Notebook: a 72-residue minibinder against a sigma factor region 4 domain

Two neighbouring phenylalanines mark this site: they sit side by side near the end of a target helix, among leucines and a methionine, with acidic residues close by. The target is a bacterial RNA polymerase sigma factor 70 region 4 type 2 domain-containing protein; domains of this family help RNA polymerase recognise promoters.

Target sequence: MDLEELYDRFGDRAYHYLYIKLGSAGDAEDVLQEVFYRLARYSIRLKFIRRPAAFVFQTARNEANRLLKKKIHEKNGCRKNTGLCEIIRTSTSGPDDESVQILSASLAQLPEEQREIIVLKFFEELTFKEIASACRLSINTAASRYRYGMAKLRSLLEGKL

Starting binder: MDAAEVEIIAQLIFLLRELFPEAGARLIERYARIEEFRGVLERFLANGSPRRYAPQPPSRRERFLARLRRRR

Co-folded model of the target and the binder:
């Protein structure tokens, strides 16, 4: 698998994940460029990797986390940034955008570890095996975080729709 | 609204359907009447699950790869 094939298979999904995580199209593009720059330097190793999706998303997760930590450090303080909430708040509204906004806010209330698994599993359609590899978790832990996150969302949204 | 925002909203609607099937189904029906969302929602419904939006235009691919090559 060459680098262009890897981009064609995973580039849009990785961009989408980064956009949700970072809340900025510019940051998502810049991080995606860094991801593929790093993947290009490991191209021979990619031929030996059994799960290329897991490798792409692991690299994307690591680079995104590095950027988020750098931004907090440079601002000399903690600024809560829930990328998904920022995207939804600044978007043009649809006919029933209250429900979408409530869900987005509820996702922001989840522990980061649970929210991330939901995005990877439900939005990016990774298998729990791929998520476990990308996040360096056991498959059981990935599945448990997904289950608890979905249950928490259901609880937060009950009676509000 | 750009394509990424449309896809994110569509995926949130499908997550709502997963959590609350009747409320999610009503939301899908209403958003499908909006031209901007119709194609994405029909594609998601045909696939039986939330899926990412169709691949980006070829010019976006070309710009990305050109920028990447300049770094190498």
């Amino acid at each position: 698998m060459d680098l262009e094939e890897l981009y064609d298979r995973f580039g849009d999904r990785a961009y989408h994940y980064l956009y949700i995580k970072l809340g900025s199209a510019g940051d998502a593009e810049d991080v995606l460029q860094e991801v593929f720059y790093r993947l290009a330097r490991y191209s021979i190793r990619l031929k030996f990797i059994r799960r290329p999706a897991a490798f792409v998303f692991q690299t994307a997760r690591n680079e995104a986390n590095r950027l988020l930590k750098k931004k907090i450090h440079e601002k000399n303080g903690c600024r809560k940034n829930t990328g998904l909430c920022e995207i939804i708040r600044t978007s043009t509204s649809g006919p029933d955008d209250e429900s979408v906004q409530i869900l987005s806010a509820s996702l922001a209330q989840l522990p980061e570890e649970q929210r991330e698994i939901i995005v990877l599993k439900f939005f990016e359609e990774l298998t729990f095996k791929e998520i476990a590899s990308a996040c360096r978790l056991s498959i059981n832990t990935a599945a448990s975080r997904y289950r608890y996150g979905m249950a928490k969302l259901r609880s937060l949204l009950e009676g509000k729709l | 609204m750009d394509a990424a925002e449309v896809e994110i909203i569509a995926q949130l609607i499908f997550l709502l359907r997963e959590l609350f099937p009747e409320a999610g189904a009503r939301l899908i029906e209403r958003y499908a009447r909006i031209e901007e969302f119709r194609g994405v929602l029909e594609r998601f419904l045909a696939n039986g699950s939330p899926r990412r939006y169709a691949p980006q235009p070829p010019s976006r691919r070309e710009r990305f790869l050109a920028r990447l090559r300049r770094r190498r």

The phenylalanines are the target's F122 and F123. In the starting model, binder helix 1 lies against them and against the target's L103, L107 and M150. Binder helix 4 runs along the target's E4, Y7, D8, Q33, F36 and Y37, bringing several arginines near acids. Structures and outcomes alike are computed; no experiment stands behind them.

Each trial below is compared with the template, the best design so far.

Trial 1. The swaps are I8V and Y31F on helices 1 and 2, Q56M in a loop, and R60K on helix 4. What they are predicted to produce, where the target is concerned, is tighter binding, so all four enter the template. V8 keeps the target's Y19 and I20 but gives up I87. F31 keeps the same neighbours as Y31: G94, P95 and D96. Q56 only grazes D12, whereas M56 rests against Y7 and D12. Residue 60 makes only slight contact either way. The fuller nonpolar contact at M56 may help, but the four swaps are not separated.

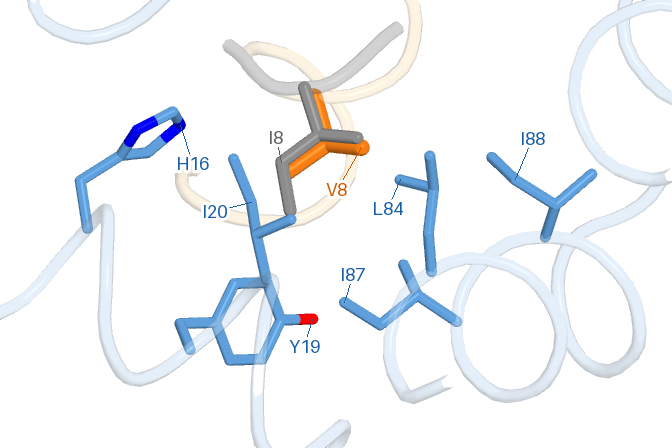
Close-up of I8V, with the old side chain gray, the new one orange, and the target's H16, Y19, I20, L84, I87 and I88 blue. Here and below, any dashes link polar atoms that lie close in one sampled model; the description keeps to bonds found in a majority of the models.

Trial 2. The swaps are F31Y, S49R, R61N and R71M. As far as binding the target goes, the set is predicted to be detrimental, and the template stays. Y31 touches what F31 touched. R49 turns a hydrogen bond with the target's E125 into a salt bridge, and K60 gains one with E29. On helix 4, however, R61 held salt bridges with the target's E4 and D8, while N61 has only a hydrogen bond and packing with Y7. M71 gives up the salt bridge with E34 and settles on Y37 and A40. Losing positive charge beside three acids probably costs more than the gains return.

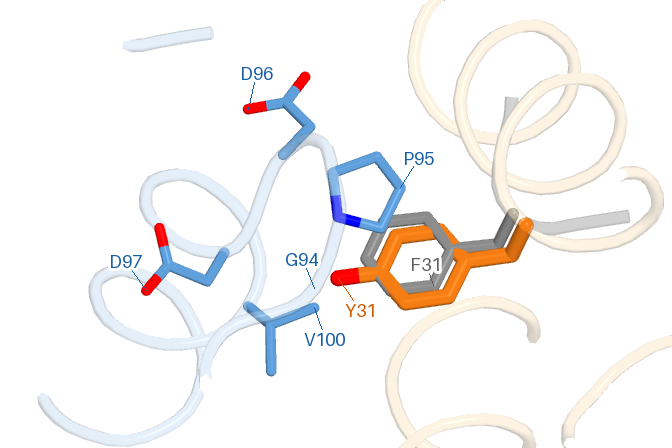
Close-up of F31Y with the target's G94, P95, D96, D97 and V100.

Trial 3. The swaps are A23T on helix 2 and L65F on helix 4. The double variant should, by prediction, bind the target about as well as the running best; the template is unchanged. T23 stays against the target's L161, as A23 did. L65 touches only E4, while the larger F65 reaches L3, E4 and Y7. Elsewhere, Q11 loses its hydrogen bond to the target's H16 and R69 its salt bridge with E4. Those losses may offset the wider contact at 65.

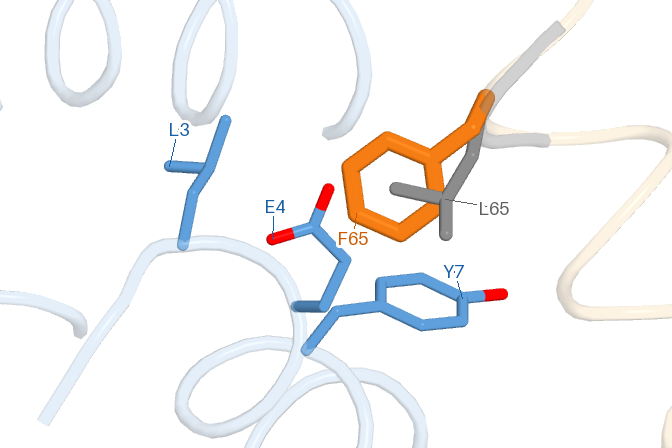
Close-up of L65F with the target's L3, E4 and Y7.

Trial 4. The swaps are Y53E in a loop and R61F on helix 4. What they are predicted to produce, where the target is concerned, is weaker binding, and neither is kept. Residue 53 has no lasting contact with the target before or after. R61 pairs with the target's E4 and D8 and lies on Y7 and D8; F61 keeps only Y7. R67 also loses its salt bridge with D30. An uncharged ring cannot pair with the acids, a likely part of the loss, though Y53E is not ruled out.

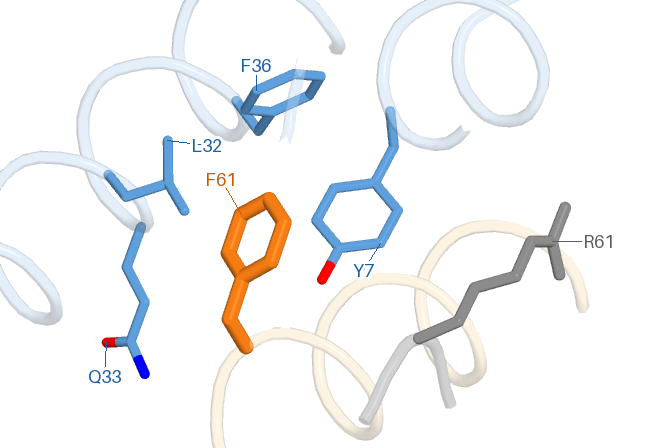
Close-up of R61F, the old binder laid onto the new pose, with the target's Y7, L32, Q33 and F36.

Trial 5. The swaps are L27N on helix 2 and L65R on helix 4. As far as binding the target goes, the pair is predicted to be detrimental; the template stands. L27 packs against the target's D96 and S99, and N27 keeps only a hydrogen bond to S99. R65 leaves E4 for Y7 and forms a salt bridge with D8. Meanwhile L16 loses S99 and L103, and M56 loses Y7. The new salt bridge does not bring a predicted gain, and the contacts do not show which swap does the harm.

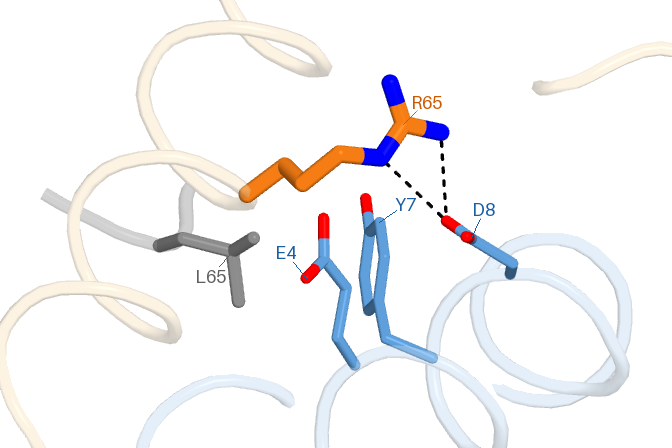
Close-up of L65R with the target's E4, Y7 and D8.

Trial 6. The swaps are F20H in the loop after helix 1, F31L on helix 2, and K60I and R71Y on helix 4. The quadruple variant should, by prediction, bind the target less tightly than the running best, and the template is kept. F20 spreads over the target's R154, L157, E158 and L161; H20 retains only L161. L31 keeps P95 but not G94 or D96. I60 gains Y15 and E29, while Y71 trades the salt bridge with E34 for contact with A40, keeping Y37. The shrunken contact at 20 is a plausible cause, but not an isolated one.

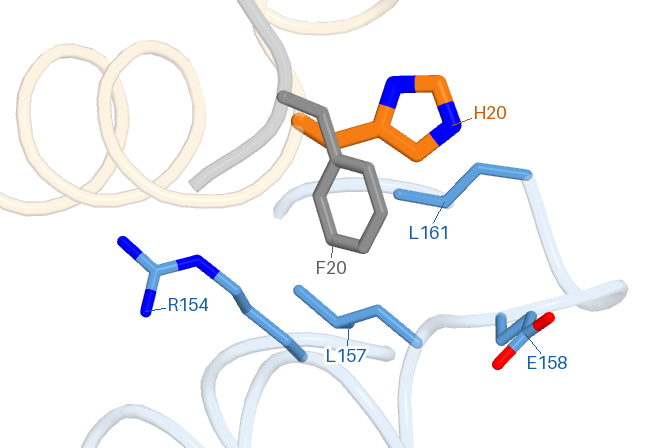
Close-up of F20H with the target's R154, L157, E158 and L161.

Trial 7. The swaps are L15F on helix 1 and R71H on helix 4. What they are predicted to produce, where the target is concerned, is far weaker binding; neither is carried forward. L15 sits amid the target's L103, L107, F122, F123 and M150. F15 loses L107 but adds I118 and L153, so its contacts alone do not explain so large a drop. Perhaps the bulkier ring fits poorly. H71 keeps Y37 but loses the salt bridge with E34, and R67 loses its own with D30.

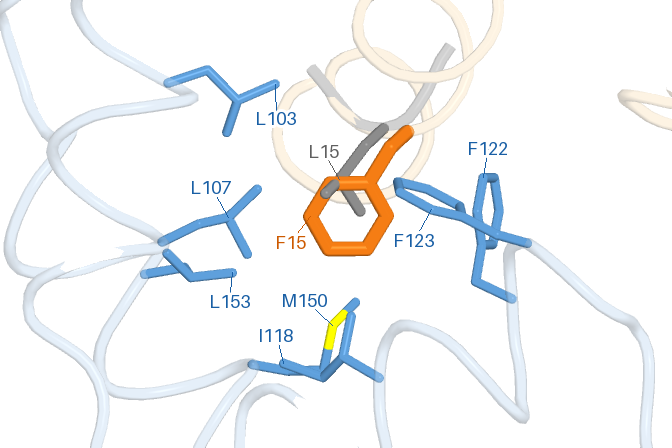
Close-up of L15F with the target's L103, L107, I118, F122, F123, M150 and L153.

Trial 8. The swaps are E5A and L15V on helix 1, R51N in a loop, and F64Y on helix 4. As far as binding the target goes, the set is predicted to be strongly detrimental, so the template holds. Residue 5 makes only glancing contact throughout. V15 loses the target's L107 and M150. N51 still touches E125 but cannot form R51's salt bridge. Y64 keeps its packing on Y7, L32, Q33 and F36, and its side chain hydrogen-bonds to the backbone of L32 and Q33. Valine's smaller size may leave the site at 15 less well filled, though four swaps share the result.

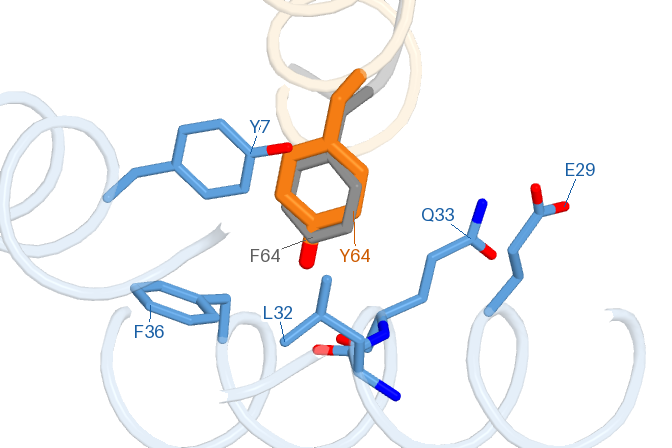
Close-up of F64Y with the target's Y7, E29, L32, Q33 and F36.

Trial 9. The swaps are I9T and L12V on helix 1, L27Q on helix 2, and R52F in a loop. The quadruple variant should, by prediction, bind the target far less tightly than the running best, and it is set aside. In the template, I9 meets the target's V100; L12 meets L84, I88 and L103; L27 meets D96 and S99; and R52 meets H16. The model cannot place the variant dependably, so its new contacts cannot be read. Polar side chains at 9 and 27 may suit their nonpolar contacts less well, but the swaps cannot be told apart.

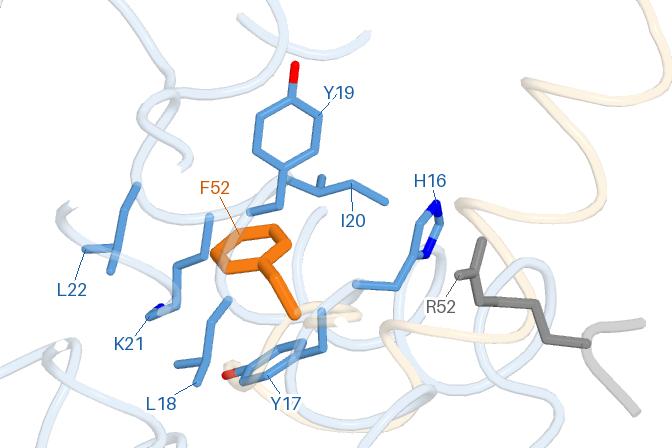
Close-up of R52F, the variant laid onto the earlier design's pose, with the target's H16, Y17, L18, Y19, I20, K21 and L22.

Trial 10. The swaps are L15H on helix 1 and R30K on helix 2. What they are predicted to produce, where the target is concerned, is far weaker binding; the template remains. Of L15's five target neighbours, H15 keeps only F122. K30 gives up the salt bridge with D96 and moves to S99 and L161. The whole binder also shifts, and A4 loses Y19. A polar histidine is probably a poor match for the largely nonpolar surroundings of 15, though R30K may contribute.

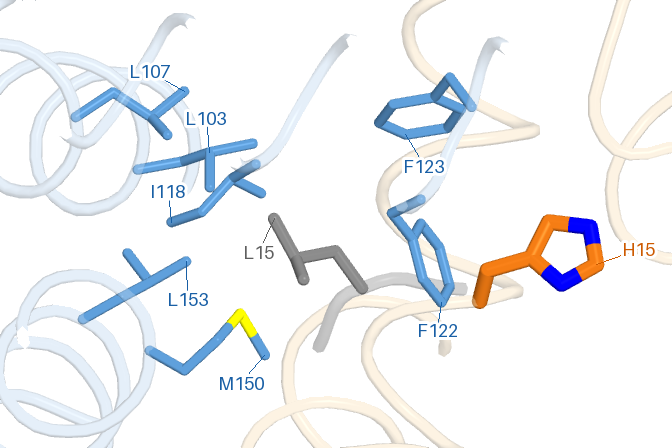
Close-up of L15H with the target's L103, L107, I118, F122, F123, M150 and L153.

Trial 11. The swaps are L16A on helix 1 and L68H on helix 4. As far as binding the target goes, the pair is predicted to be roughly neutral, and the template does not change. A16 keeps the target's L103 but loses S99 and L161. H68 still lies on L3, F36 and Y37, and its side chain now hydrogen-bonds to Q33, where L68 used its backbone. I9 gains I88 and F31 gains V100, while L15 loses L103. These small gains and losses may roughly cancel.

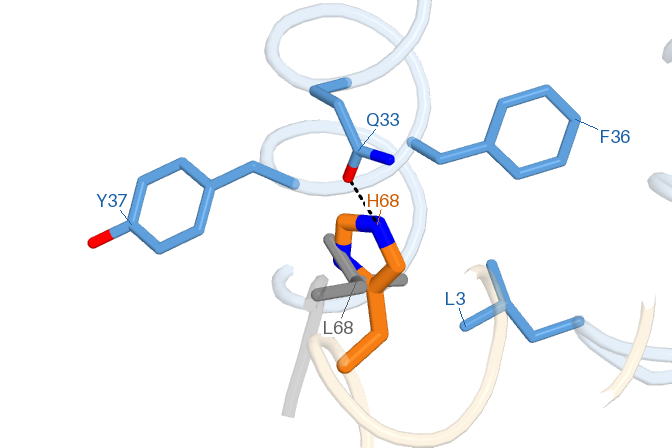
Close-up of L68H with the target's L3, Q33, F36 and Y37.

Trial 12. The swaps are L15E on helix 1, S49V in a loop, and K60E and R61G on helix 4. The quadruple variant should, by prediction, bind the target far less tightly than the running best; none of it is kept. Again the model gives no trustworthy placement, so only the old contacts can be discussed: L15 among the target's nonpolar residues, S49 hydrogen-bonded to E125, K60 near D12, and R61 paired with E4 and D8. A negative charge at 15 likely suits that greasy setting badly, while E60 and G61 remove positive charge near acids.

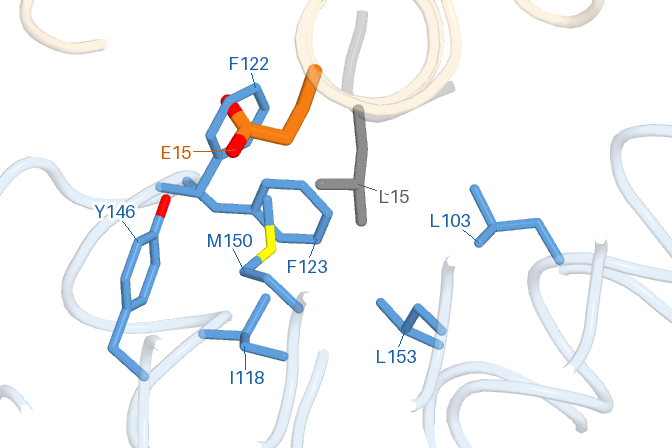
Close-up of L15E, the variant laid onto the earlier design's pose, with the target's L103, I118, F122, F123, Y146, M150 and L153.

Trial 13. The swaps are L19G on helix 1 and L65V on helix 4. What they are predicted to produce, where the target is concerned, is far weaker binding, and the template stays. L19 packs against the target's M150, L153 and R154; G19 merely grazes M150. V65 has only a light touch on E4. The binder shifts, and L12 loses I88 while L15 loses L103. Glycine has no side chain to fill the space leucine leaves, which probably matters, but L65V came with it.

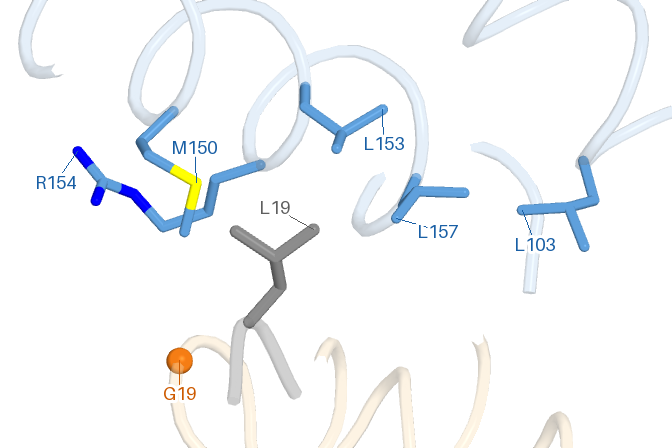
Close-up of L19G with the target's L103, M150, L153, R154 and L157.

Trial 14. The swaps are L15V on helix 1 and F31W on helix 2. As far as binding the target goes, the pair is predicted to be detrimental; the template is retained. V15 keeps the target's L103, F122 and F123 but loses L107 and M150. W31 keeps P95, drops G94 and D96, and picks up D97 and V100. E18 gains M150. The shorter side chain at 15 may account for some of the loss, with W31's share unknown.

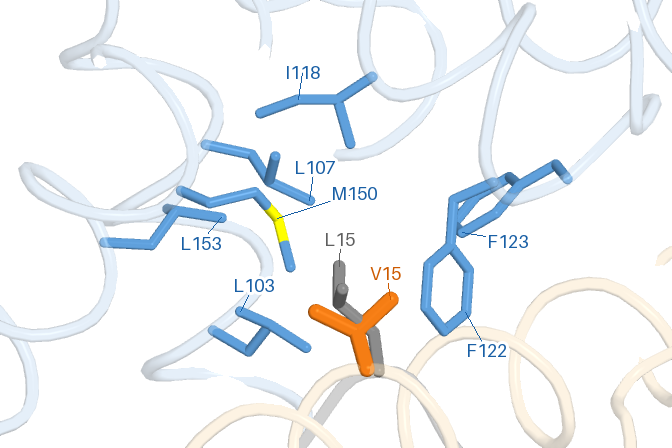
Close-up of L15V with the target's L103, L107, I118, F122, F123, M150 and L153.

Trial 15. The swaps are E18W on helix 1, R30M on helix 2, R51N in a loop, and R61Y on helix 4. The quadruple variant should, by prediction, bind the target far less tightly than the running best, so the template holds. W18 adds M150 to F122. M30 touches P95 and D96 without a salt bridge. N51 loses its salt bridge with E125, though its side chain hydrogen-bonds to F122's backbone. Y61 hydrogen-bonds to E4's backbone and packs on E4 and Y7, but no longer pairs with E4 or D8. Three positive charges facing acids disappear together, a likely reason for the drop.

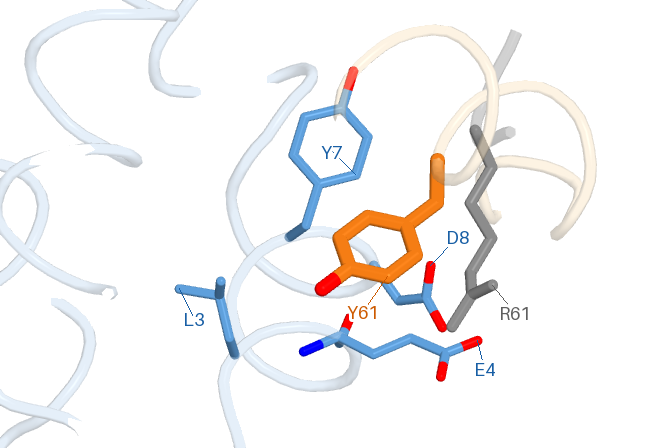
Close-up of R61Y with the target's L3, E4, Y7 and D8.

Trial 16. The swaps are V8S on helix 1, R52A and Y53N in a loop, and L68F on helix 4. What they are predicted to produce, where the target is concerned, is weaker binding; the template is unchanged. S8 leaves the target's Y19 and I20 for I87. A52 still meets H16, and residue 53 has no lasting contact in either design. F68 keeps L3, F36 and Y37 but loses the backbone hydrogen bond to Q33. Small, polar serine may suit the nonpolar patch at 8 less well than valine, though the swap is not isolated.

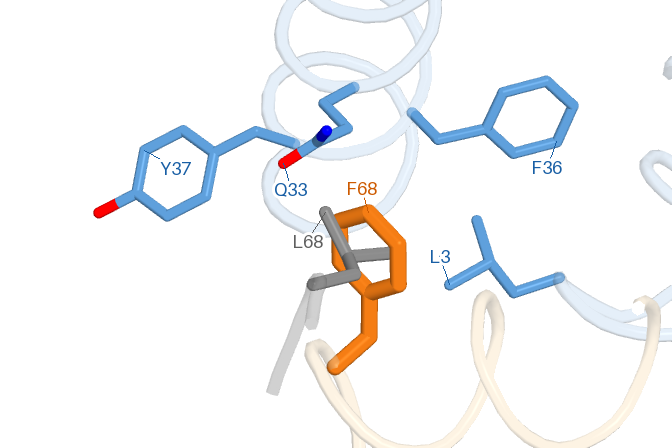
Close-up of L68F with the target's L3, Q33, F36 and Y37.

Trial 17. The swaps are L15Y and L19K on helix 1, F20M in the following loop, and F64H on helix 4. As far as binding the target goes, the set is predicted to be detrimental, and the template remains. Y15 keeps F122 and M150 and gains packing and a hydrogen bond with the target's Y146, but loses L103, L107 and F123. K19 keeps only M150. M20 moves to M150, L153 and R154. H64 hydrogen-bonds to Y7 and to Q33's backbone but loses F36. The binder shifts as well. Polar groups at 15 and 19 probably fit this nonpolar region less well than leucines.

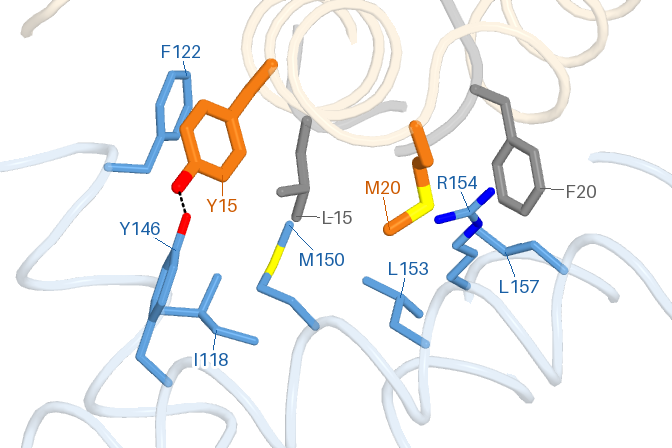
Close-up of L15Y and F20M with the target's I118, F122, Y146, M150, L153, R154 and L157.

Trial 18. The swaps are F14L on helix 1 and F64I on helix 4. The double variant should, by prediction, bind the target more tightly than the running best, and both swaps join the template. F14 only brushes the target's F122, while L14 packs against it. I64 keeps Y7, L32, Q33 and F36, though the backbone hydrogen bond to Q33 is gone. P50 moves from F122 to R13 and E125, and R51 gains a hydrogen bond to F122's backbone. Q11 loses H16, and M56 loses Y7. Firmer nonpolar contact at 14 may help, but F64I could matter equally.

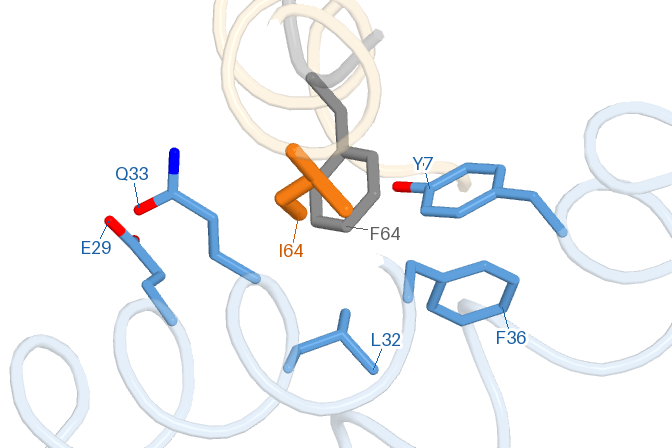
Close-up of F64I with the target's Y7, E29, L32, Q33 and F36.

The best design overall is the one from trial 18, which carries I8V, F14L, Y31F, Q56M, R60K and F64I relative to the start. It is predicted to bind more tightly than the starting design.

Final binder: MDAAEVEVIAQLILLLRELFPEAGARLIERFARIEEFRGVLERFLANGSPRRYAPMPPSKRERILARLRRRR

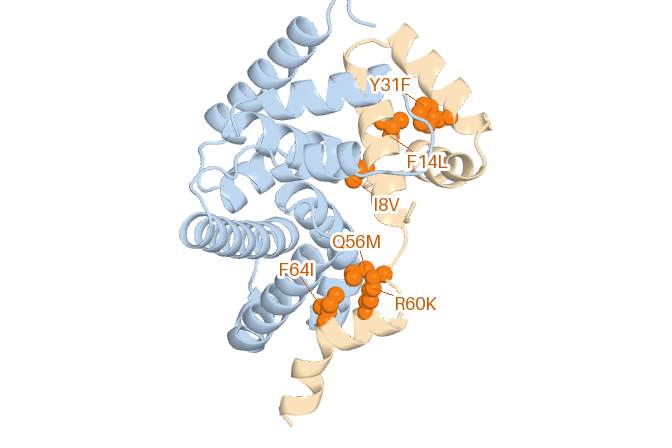
The whole final complex, target pale blue and binder pale orange, with the side chains that differ from the start as orange spheres.

What this target wants from a binder

The predictions favor a nonpolar helix 1 against the target's L103, L107, F122, F123 and M150. Position 15 is the clearest case: phenylalanine, valine, histidine, glutamate and tyrosine all appear in weaker predicted designs, so leucine is the choice to keep, although every one of those swaps had company. Leucine at 19 and phenylalanine at 20 also look worth keeping, for the same reason and with the same doubt. Position 16 seems more tolerant, since alanine there came with little predicted change.

Helix 4 calls for positive charge facing the target's acids. R61 is best left alone: asparagine, phenylalanine, glycine and tyrosine all came with predicted losses. R71 lost in each combination tried, and R30 and R51, outside this helix, follow the same pattern. More charge is not automatically better, as L65R shows. Position 64 favors a nonpolar side chain, with isoleucine in the best design and tyrosine and histidine in weaker ones. Position 68 accepted histidine with little predicted change.

What to avoid, on these predictions, is polar or charged groups at 15, lost bulk at 19, and removal of the arginines that face acids. Most swaps were tested in company, so these are leanings to test one at a time, not settled rules.